# Reading the interface between a minibinder and a response regulator

The surface our binder covers belongs to a DNA-binding response regulator. It is a hydrophobic patch formed by helices and a neighbouring loop, with charged side chains around its rim. The binder is a helical miniprotein of 67 residues.

Target sequence, possibly one domain of the protein: MIKVLIVDDQTLIRDGLSSLLSFRKEVEVVGTAENGLSAIKASLELKPDIILMDIRMPVMDGITALKKIKEKQDNIRVIMLTTFDDQDYIVKSLKAGAEGYLLKDIPIENLVRALQQVSGGTFQATEAVVTRLASILERKQPEKIDTSALDIIKECYEKLSEREKKIFEYLGRGMTNKEIAKKMDLTEGTIKNYMTNILASFDKRDRTQLALLAYKLGYG

Starting binder: SSSSSSFFSSISERLLLFLLSLAPNTGKVKFDEVREFMRLIDSADEDDEEAQAKMAKIIAKVKRRAQ

Predicted starting complex, target first:
């Protein structure tokens, strides 16, 4: 049973998450806090396994609280909860030792799965968070396509299996793993495994950069 | 390091985004690996080829685990 401390300055969020998680036998909500300072005090008293930590809070923000908690109780895992407006804080949170980065609107079943995976030592970031990060960074630093890089990408594409080529093309059309799986009559798990291999083949590209490259170069 | 645009060199950004993209796609990224990756970004100059090689090595390790 995973002991969770919920930290958010909005009463509706604290009470809502507490209520939803109270129906899950995998999780025990041991307390709540409304700011970073209260979170530090509660973490020392309640010794949770995982803290769900909001970023923007009055009195003390979540990143400051994360740093202070990690300085004293580095065994406590911290998952940051974010909105689309918090992207400047993602890198700071990762540097401070956050074990996950999730959107506040995450479905409860996915939140419970993320808690279980972080308890097992696995870093959690949803595909939606990663995609948004990539799009924001691209706007700040527009991609420059080198002619020699294009030749390397074309060579990597030609080495893909026929199934991998098809998945890469669908990725370039902006399709999700679920949509690709349905289109190809495969499971989402199978598509996820193919995606891992495709990303490995392109070594220097993430999923979002790969999708954008496929789109720009006309493979989609 | 600066607090805004220069924190994300294009190479370090691409490596970070690549590592983060492996988390939802594989479920095999350990948070200790992310922590080491962030330490390398924080301690390295923009052109630090040794730090970039260590980052790539972490990514290669995750890819091997996921195959």

At the start, binder helix 2 lies against target L94, F123, L133, A134 and L137. Binder V29 and F31 form backbone hydrogen bonds with target F123 and G121, while R35 and D42 in helix 3 form salt bridges with target E99 and K95.

Every structure and every change in binding described here is computed, and none is measured. Each variant is made from the running best and compared with it.

## The binder's loops and their neighbours

What happens with G27S, in the loop between binder helices 2 and 3?

Prediction: The mutation is expected to reduce affinity. G27 only grazes target T122, and the serine variant cannot be placed reliably, so its contacts are unknown. The loop may need a backbone shape that glycine adopts more easily.

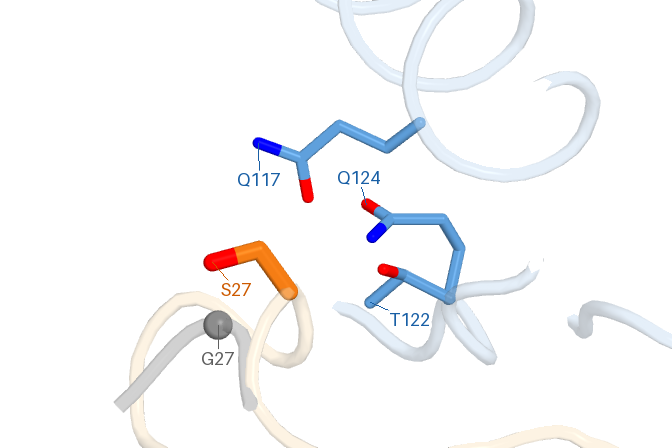
G27S laid onto the earlier pose, with the old residue gray, the new one orange, and target Q117, T122 and Q124 blue. Each close-up shows one of several predicted models, with close polar atoms joined by dashes; a bond that most other predictions lack is treated as absent in the text.

Suppose we combine G27Y with E13Y in helix 2 and F31L in helix 3?

Prediction: The predicted effect is negative. Beforehand, E13 rests on target L137, and F31 on target R77, E99, G121 and F123. Afterwards there is again no trustworthy pose. Both variants remove G27, which is suggestive, but any of these three mutations could be responsible.

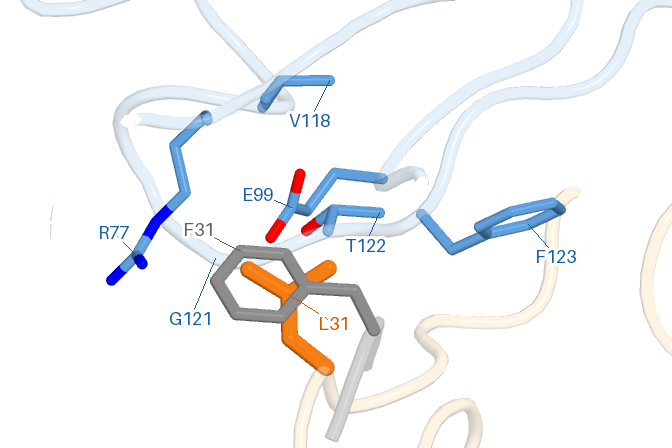
F31L laid onto the earlier pose, among target R77, E99, V118 and G121 to F123.

Does S10R, in the loop before helix 2, make a difference?

Prediction: It is predicted to be neutral, and the starting design remains the running best. Serine brushes target Q141, while arginine finds no lasting partner as the pose shifts.

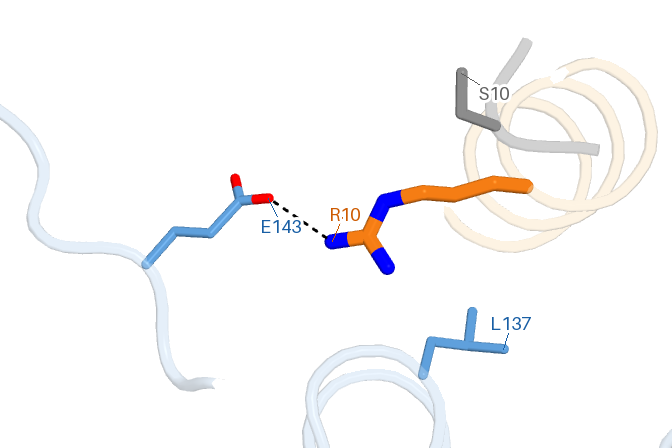
S10R near target L137 and E143, with the old binder laid onto the new pose.

## Helices 2 and 3 against the patch

What about I41Y, which puts an aromatic ring on helix 3?

Prediction: This is expected to enhance affinity, and it becomes the running best. Isoleucine has no stable contact, whereas tyrosine lies against target K95, plausibly because its longer ring can reach the lysine's hydrocarbon stem. The binder also resettles, bringing its A23 against target F123 and its F31 against target T122.

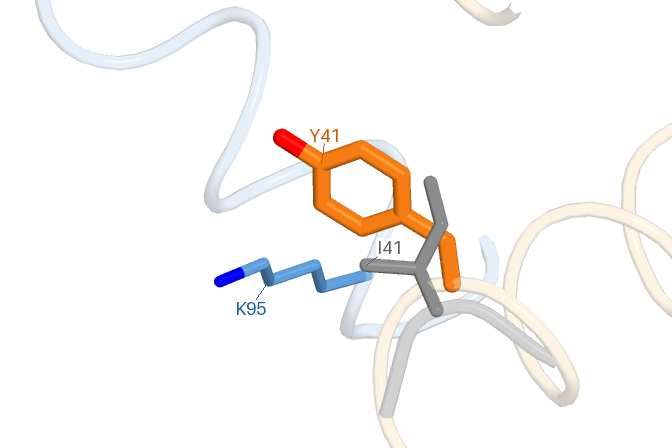
I41Y beside target K95, with the old binder laid onto the new pose.

How do P24A, at the end of helix 2, and F31I, in helix 3, fare together?

Prediction: The pair is predicted to boost binding greatly, and both are carried forward. Position 24 moves from target E127 and V130 to T126 as the pose adjusts. I31 keeps all the phenylalanine's partners, including the backbone bond to target G121, and adds target V118. A branched side chain may fit this hollow better, and removing proline may relax the helix, but we cannot divide the credit.

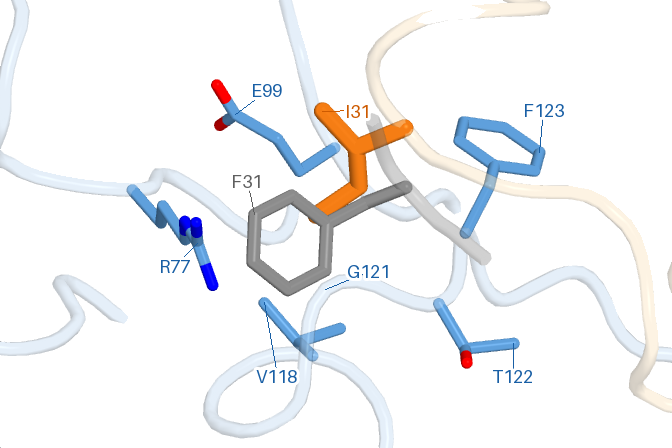
F31I among target R77, E99, V118, G121, T122 and F123.

Would the loop mutation S10R behave differently on this new background?

Prediction: No real change in affinity is expected, so serine stays. S10 now hydrogen bonds to target Q141, and arginine leans against that residue instead, apparently an even trade.

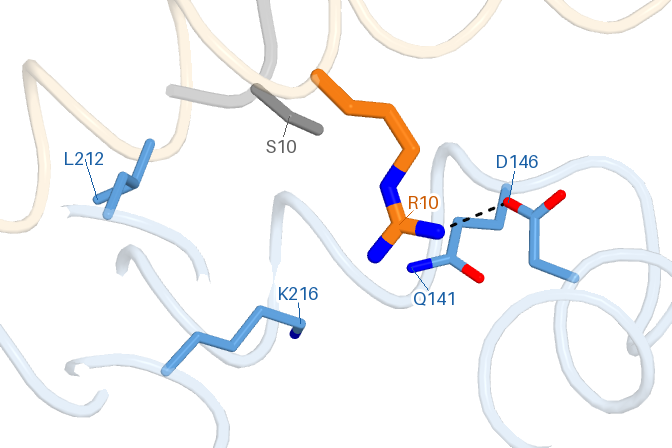
S10R with target Q141, D146, L212 and K216.

## Along helix 2 and beyond

Next, what follows from F18M in helix 2 with the charge reversal K57E in helix 4?

Prediction: The predicted effect is neutral, and neither is kept. Although the pose moves, neither position holds a consistent contact with the target before or after.

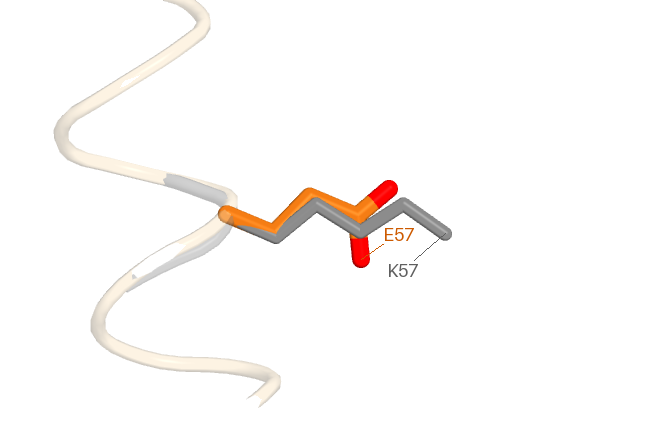
K57E, with the old binder laid onto the new pose and no target residue close enough to draw.

And R14H in helix 2, paired with V29I in the following loop?

Prediction: The combination is predicted to be deleterious. R14 has no settled partner here, and histidine only skims target L137, Q141 and L212. I29 preserves the valine's backbone bond to target F123. The contacts do not explain the loss.

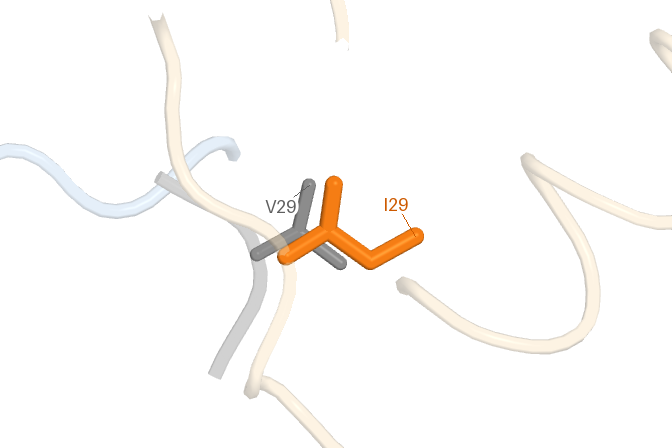
V29I, with no target residue close enough to draw.

What does a positive charge do at the end of helix 2, through N25R?

Prediction: Affinity is expected to stay about level, so asparagine remains. The pose shifts, but both side chains merely graze target E127. Opposite charges near one another do not guarantee a salt bridge.

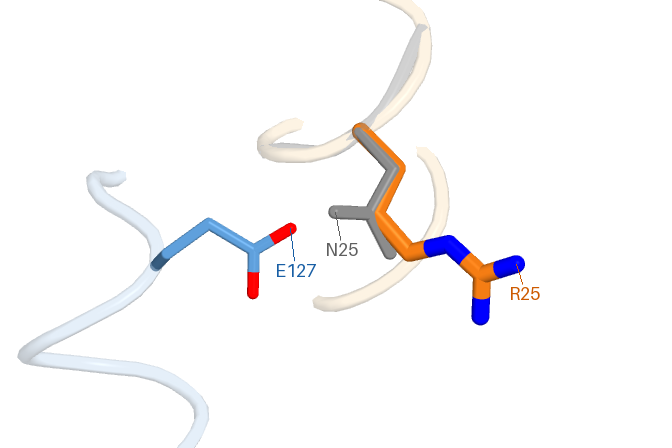
N25R near target E127, with the old binder laid onto the new pose.

## The hydrophobic centre and its borders

What if one side chain shrinks and another grows, with L17A in helix 2 and V34F in helix 3?

Prediction: Binding is predicted to diminish sharply. L17 nestles against target V130, L133 and A134, and alanine holds none of them. F34 adds target L94 to the valine's contact with F123, but the binder shifts, so its L16 leaves target L94 and its A24 leaves T126. Lost hydrophobic burial at 17 is a likely cause, though crowding at 34 could contribute.

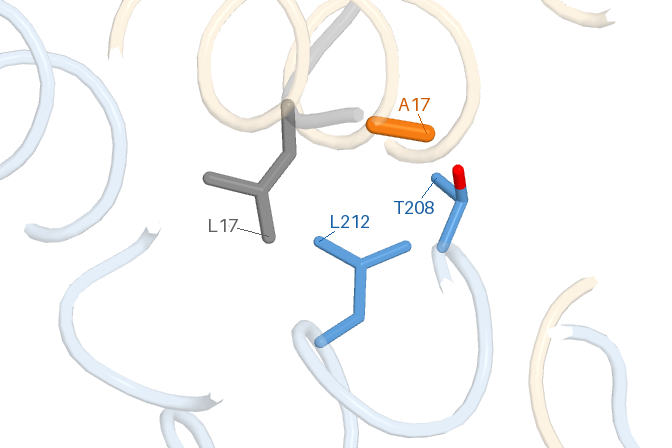
L17A with target T208 and L212, the old binder laid onto the new pose.

Staying in helix 2, how would you judge R14K with L20Y?

Prediction: The predicted effect is strongly negative. K14 just reaches target Q209, where arginine had no firm contact. Y20 meets the same target residues as leucine, L94 and F123, but in a shifted pose. Perhaps a larger ring with a hydroxyl suits this greasy site poorly, although the variant does not isolate it.

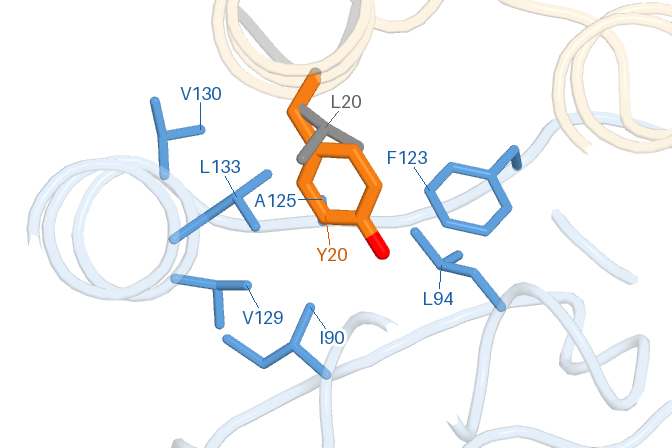
L20Y amid target I90, L94, F123, V130 and L133, the old binder laid onto the new pose.

Does K30R, exchanging one positive residue for another just before helix 3, matter?

Prediction: The exchange is predicted to be neutral and is not retained. Despite some movement of the binder, either side chain makes only glancing contact with target G121, T122 and F123.

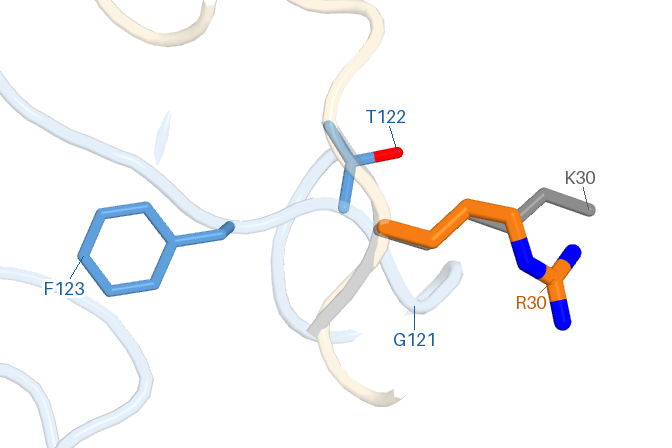
K30R near target G121, T122 and F123, the old binder laid onto the new pose.

Now take A24W in helix 2, D42E in helix 3 and E49Q in helix 4. What would you expect?

Prediction: Together they are expected to reduce affinity substantially. Tryptophan keeps the alanine's contact with target T126 and adds E127, and the pose moves. E42 loses both the packing and the salt bridge that aspartate makes with target K95, despite carrying the same charge. Position 49 stays unengaged. The broken bridge and the bulk at 24 are both reasonable suspects.

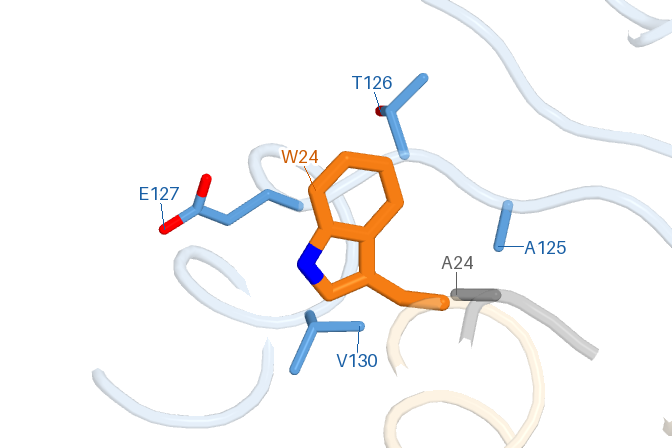
A24W beside target A125, T126, E127 and V130.

## The amino-terminal segment and helix 2

What comes of F8L, in the loop after helix 1?

Prediction: Predicted binding is essentially unchanged, and phenylalanine stays. The starting design has F8 against target V91, but in the running best it lacks a steady partner, as does leucine.

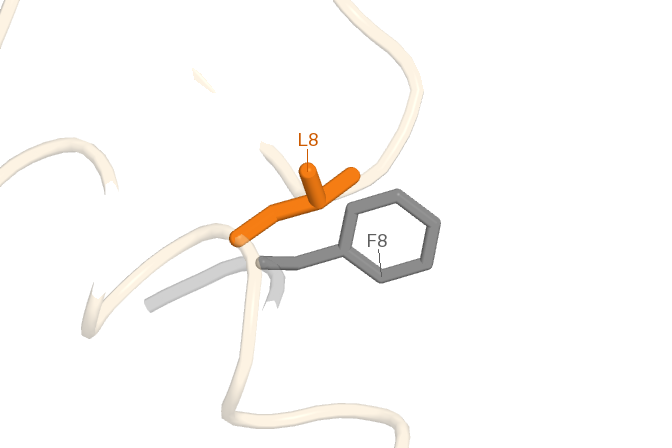
F8L, with the old binder laid onto the new pose and no target residue within drawing range.

How about F7Y in helix 1, S10R in the adjoining loop and L17V in helix 2?

Prediction: The trio is predicted to be beneficial and becomes the running best. Position 7 gives up packing against target L212 for a backbone hydrogen bond with Q141. Binder F8 and S9 settle along target K140 and Q141, with S9 also bonding to the Q141 backbone. R10 gives up the serine's bond to Q141 and brushes target E143. V17 keeps target L133 and A134 while exchanging V130 for L137.

In this shifted pose, binder A24 and D42 lose their packing against target T126 and K95. Since S10R alone is neutral on earlier backgrounds, the gain probably involves F7Y, L17V or the combination.

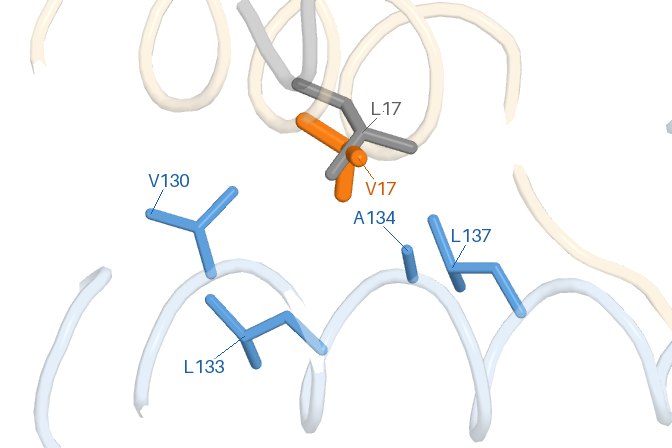
L17V against target V130, L133, A134 and L137.

What is the effect of E13N and L15I in helix 2, together with A53V in helix 4?

Prediction: This variant is predicted to be severely deleterious. N13 still meets target L137, but I15 loses the leucine's contact with target Y215, and the previously unengaged position 53 only skims T208. Binder residues 7 to 9 lose contacts with target K140 and Q141, while binder A24, N25 and D42 gain them with T126, E127 and K95. Isoleucine branches close to the backbone and may fit this helix less well, but the other mutations could share the blame.

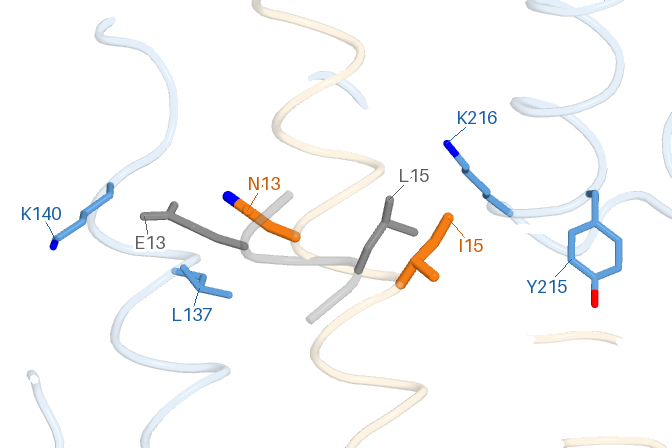
E13N and L15I with target L137, K140, Y215 and K216.

## The rim and helix 4

What if N25R returns to helix 2, now with D47G in the loop before helix 4?

Prediction: The predicted effect is neutral, and the running best stands. Position 25 still only grazes target E127, and position 47 has no partner either way. Binder residues 7 to 9 again lose contacts with target K140 and Q141, but F8 finds Q209 and L212, while binder R14 nears the like charge of target K216. The amino-terminal segment therefore seems to have more than one acceptable resting place.

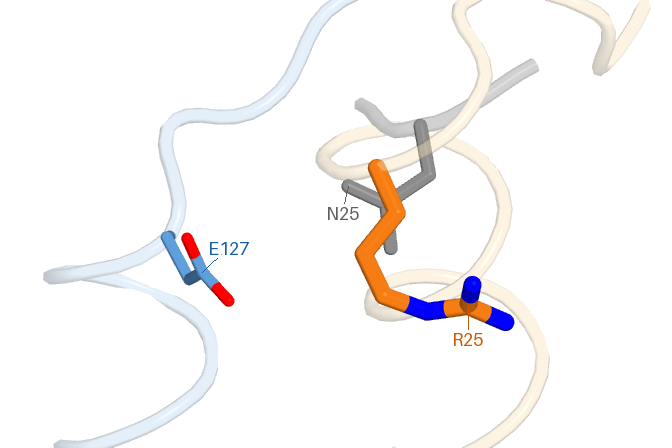
N25R beside target E127.

Do A56S in helix 4 and Q67E at the binder's tail alter the picture?

Prediction: Affinity is expected to hold steady, and neither is adopted. Serine loses the alanine's faint touch on target R173, and position 67 remains unengaged. A salt bridge appears between binder E13 and target K140, without evident net benefit.

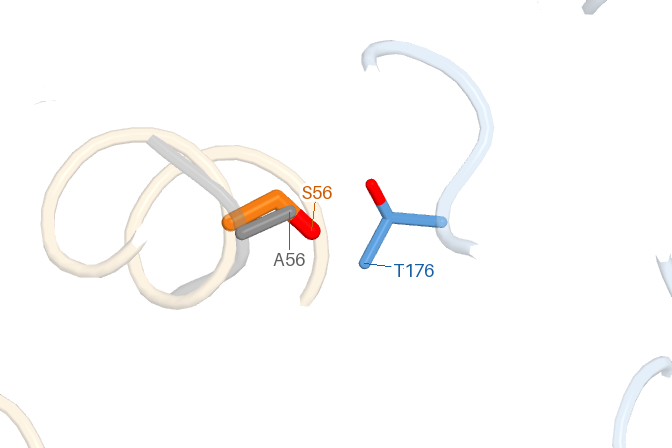
A56S near target T176, with the old binder laid onto the new pose.

## What this target wants from a binder

The overall best design carries F7Y, S10R, L17V, P24A, F31I and I41Y. Its interface is modelled with confidence, and it is predicted to bind far better than the start.

Final binder: SSSSSSYFSRISERLLVFLLSLAANTGKVKIDEVREFMRLYDSADEDDEEAQAKMAKIIAKVKRRAQ

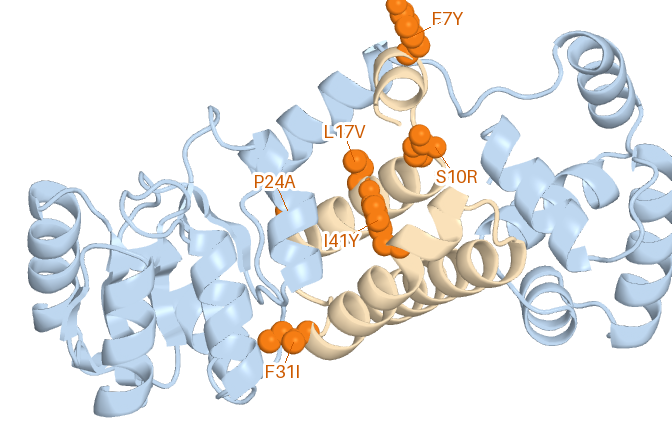
The whole final complex, with the target pale blue, the binder pale orange and the side chains that differ from the start as orange spheres.

The predictions favor a centre of medium-sized aliphatic side chains: valine or leucine at binder position 17 against target L133 and A134, leucine at 20 and valine at 34 against F123, and isoleucine at 31 reaching V118. Backbone bonds from binder residues 29 and 31 fasten the target loop from G121 to F123, and a small alanine appears to suit binder position 24.

Around that centre, they favor tyrosine at 41, the only gain traced to a single mutation, and aspartate at 42, both engaging target K95. On the other flank, the final model places binder I11, R14, L15 and F18 against target Y215, and pairs the backbone of binder Y7 and S9 with target Q141.

They argue against replacing G27 or R14, cutting position 17 down to alanine, putting large aromatics at 20, 24 or 34, and assuming that L15I or D42E is harmless. Apart from G27S, these warnings come from combined mutations and remain inferences. Adding arginine alone at binder position 10, 25 or 30 brings no predicted gain.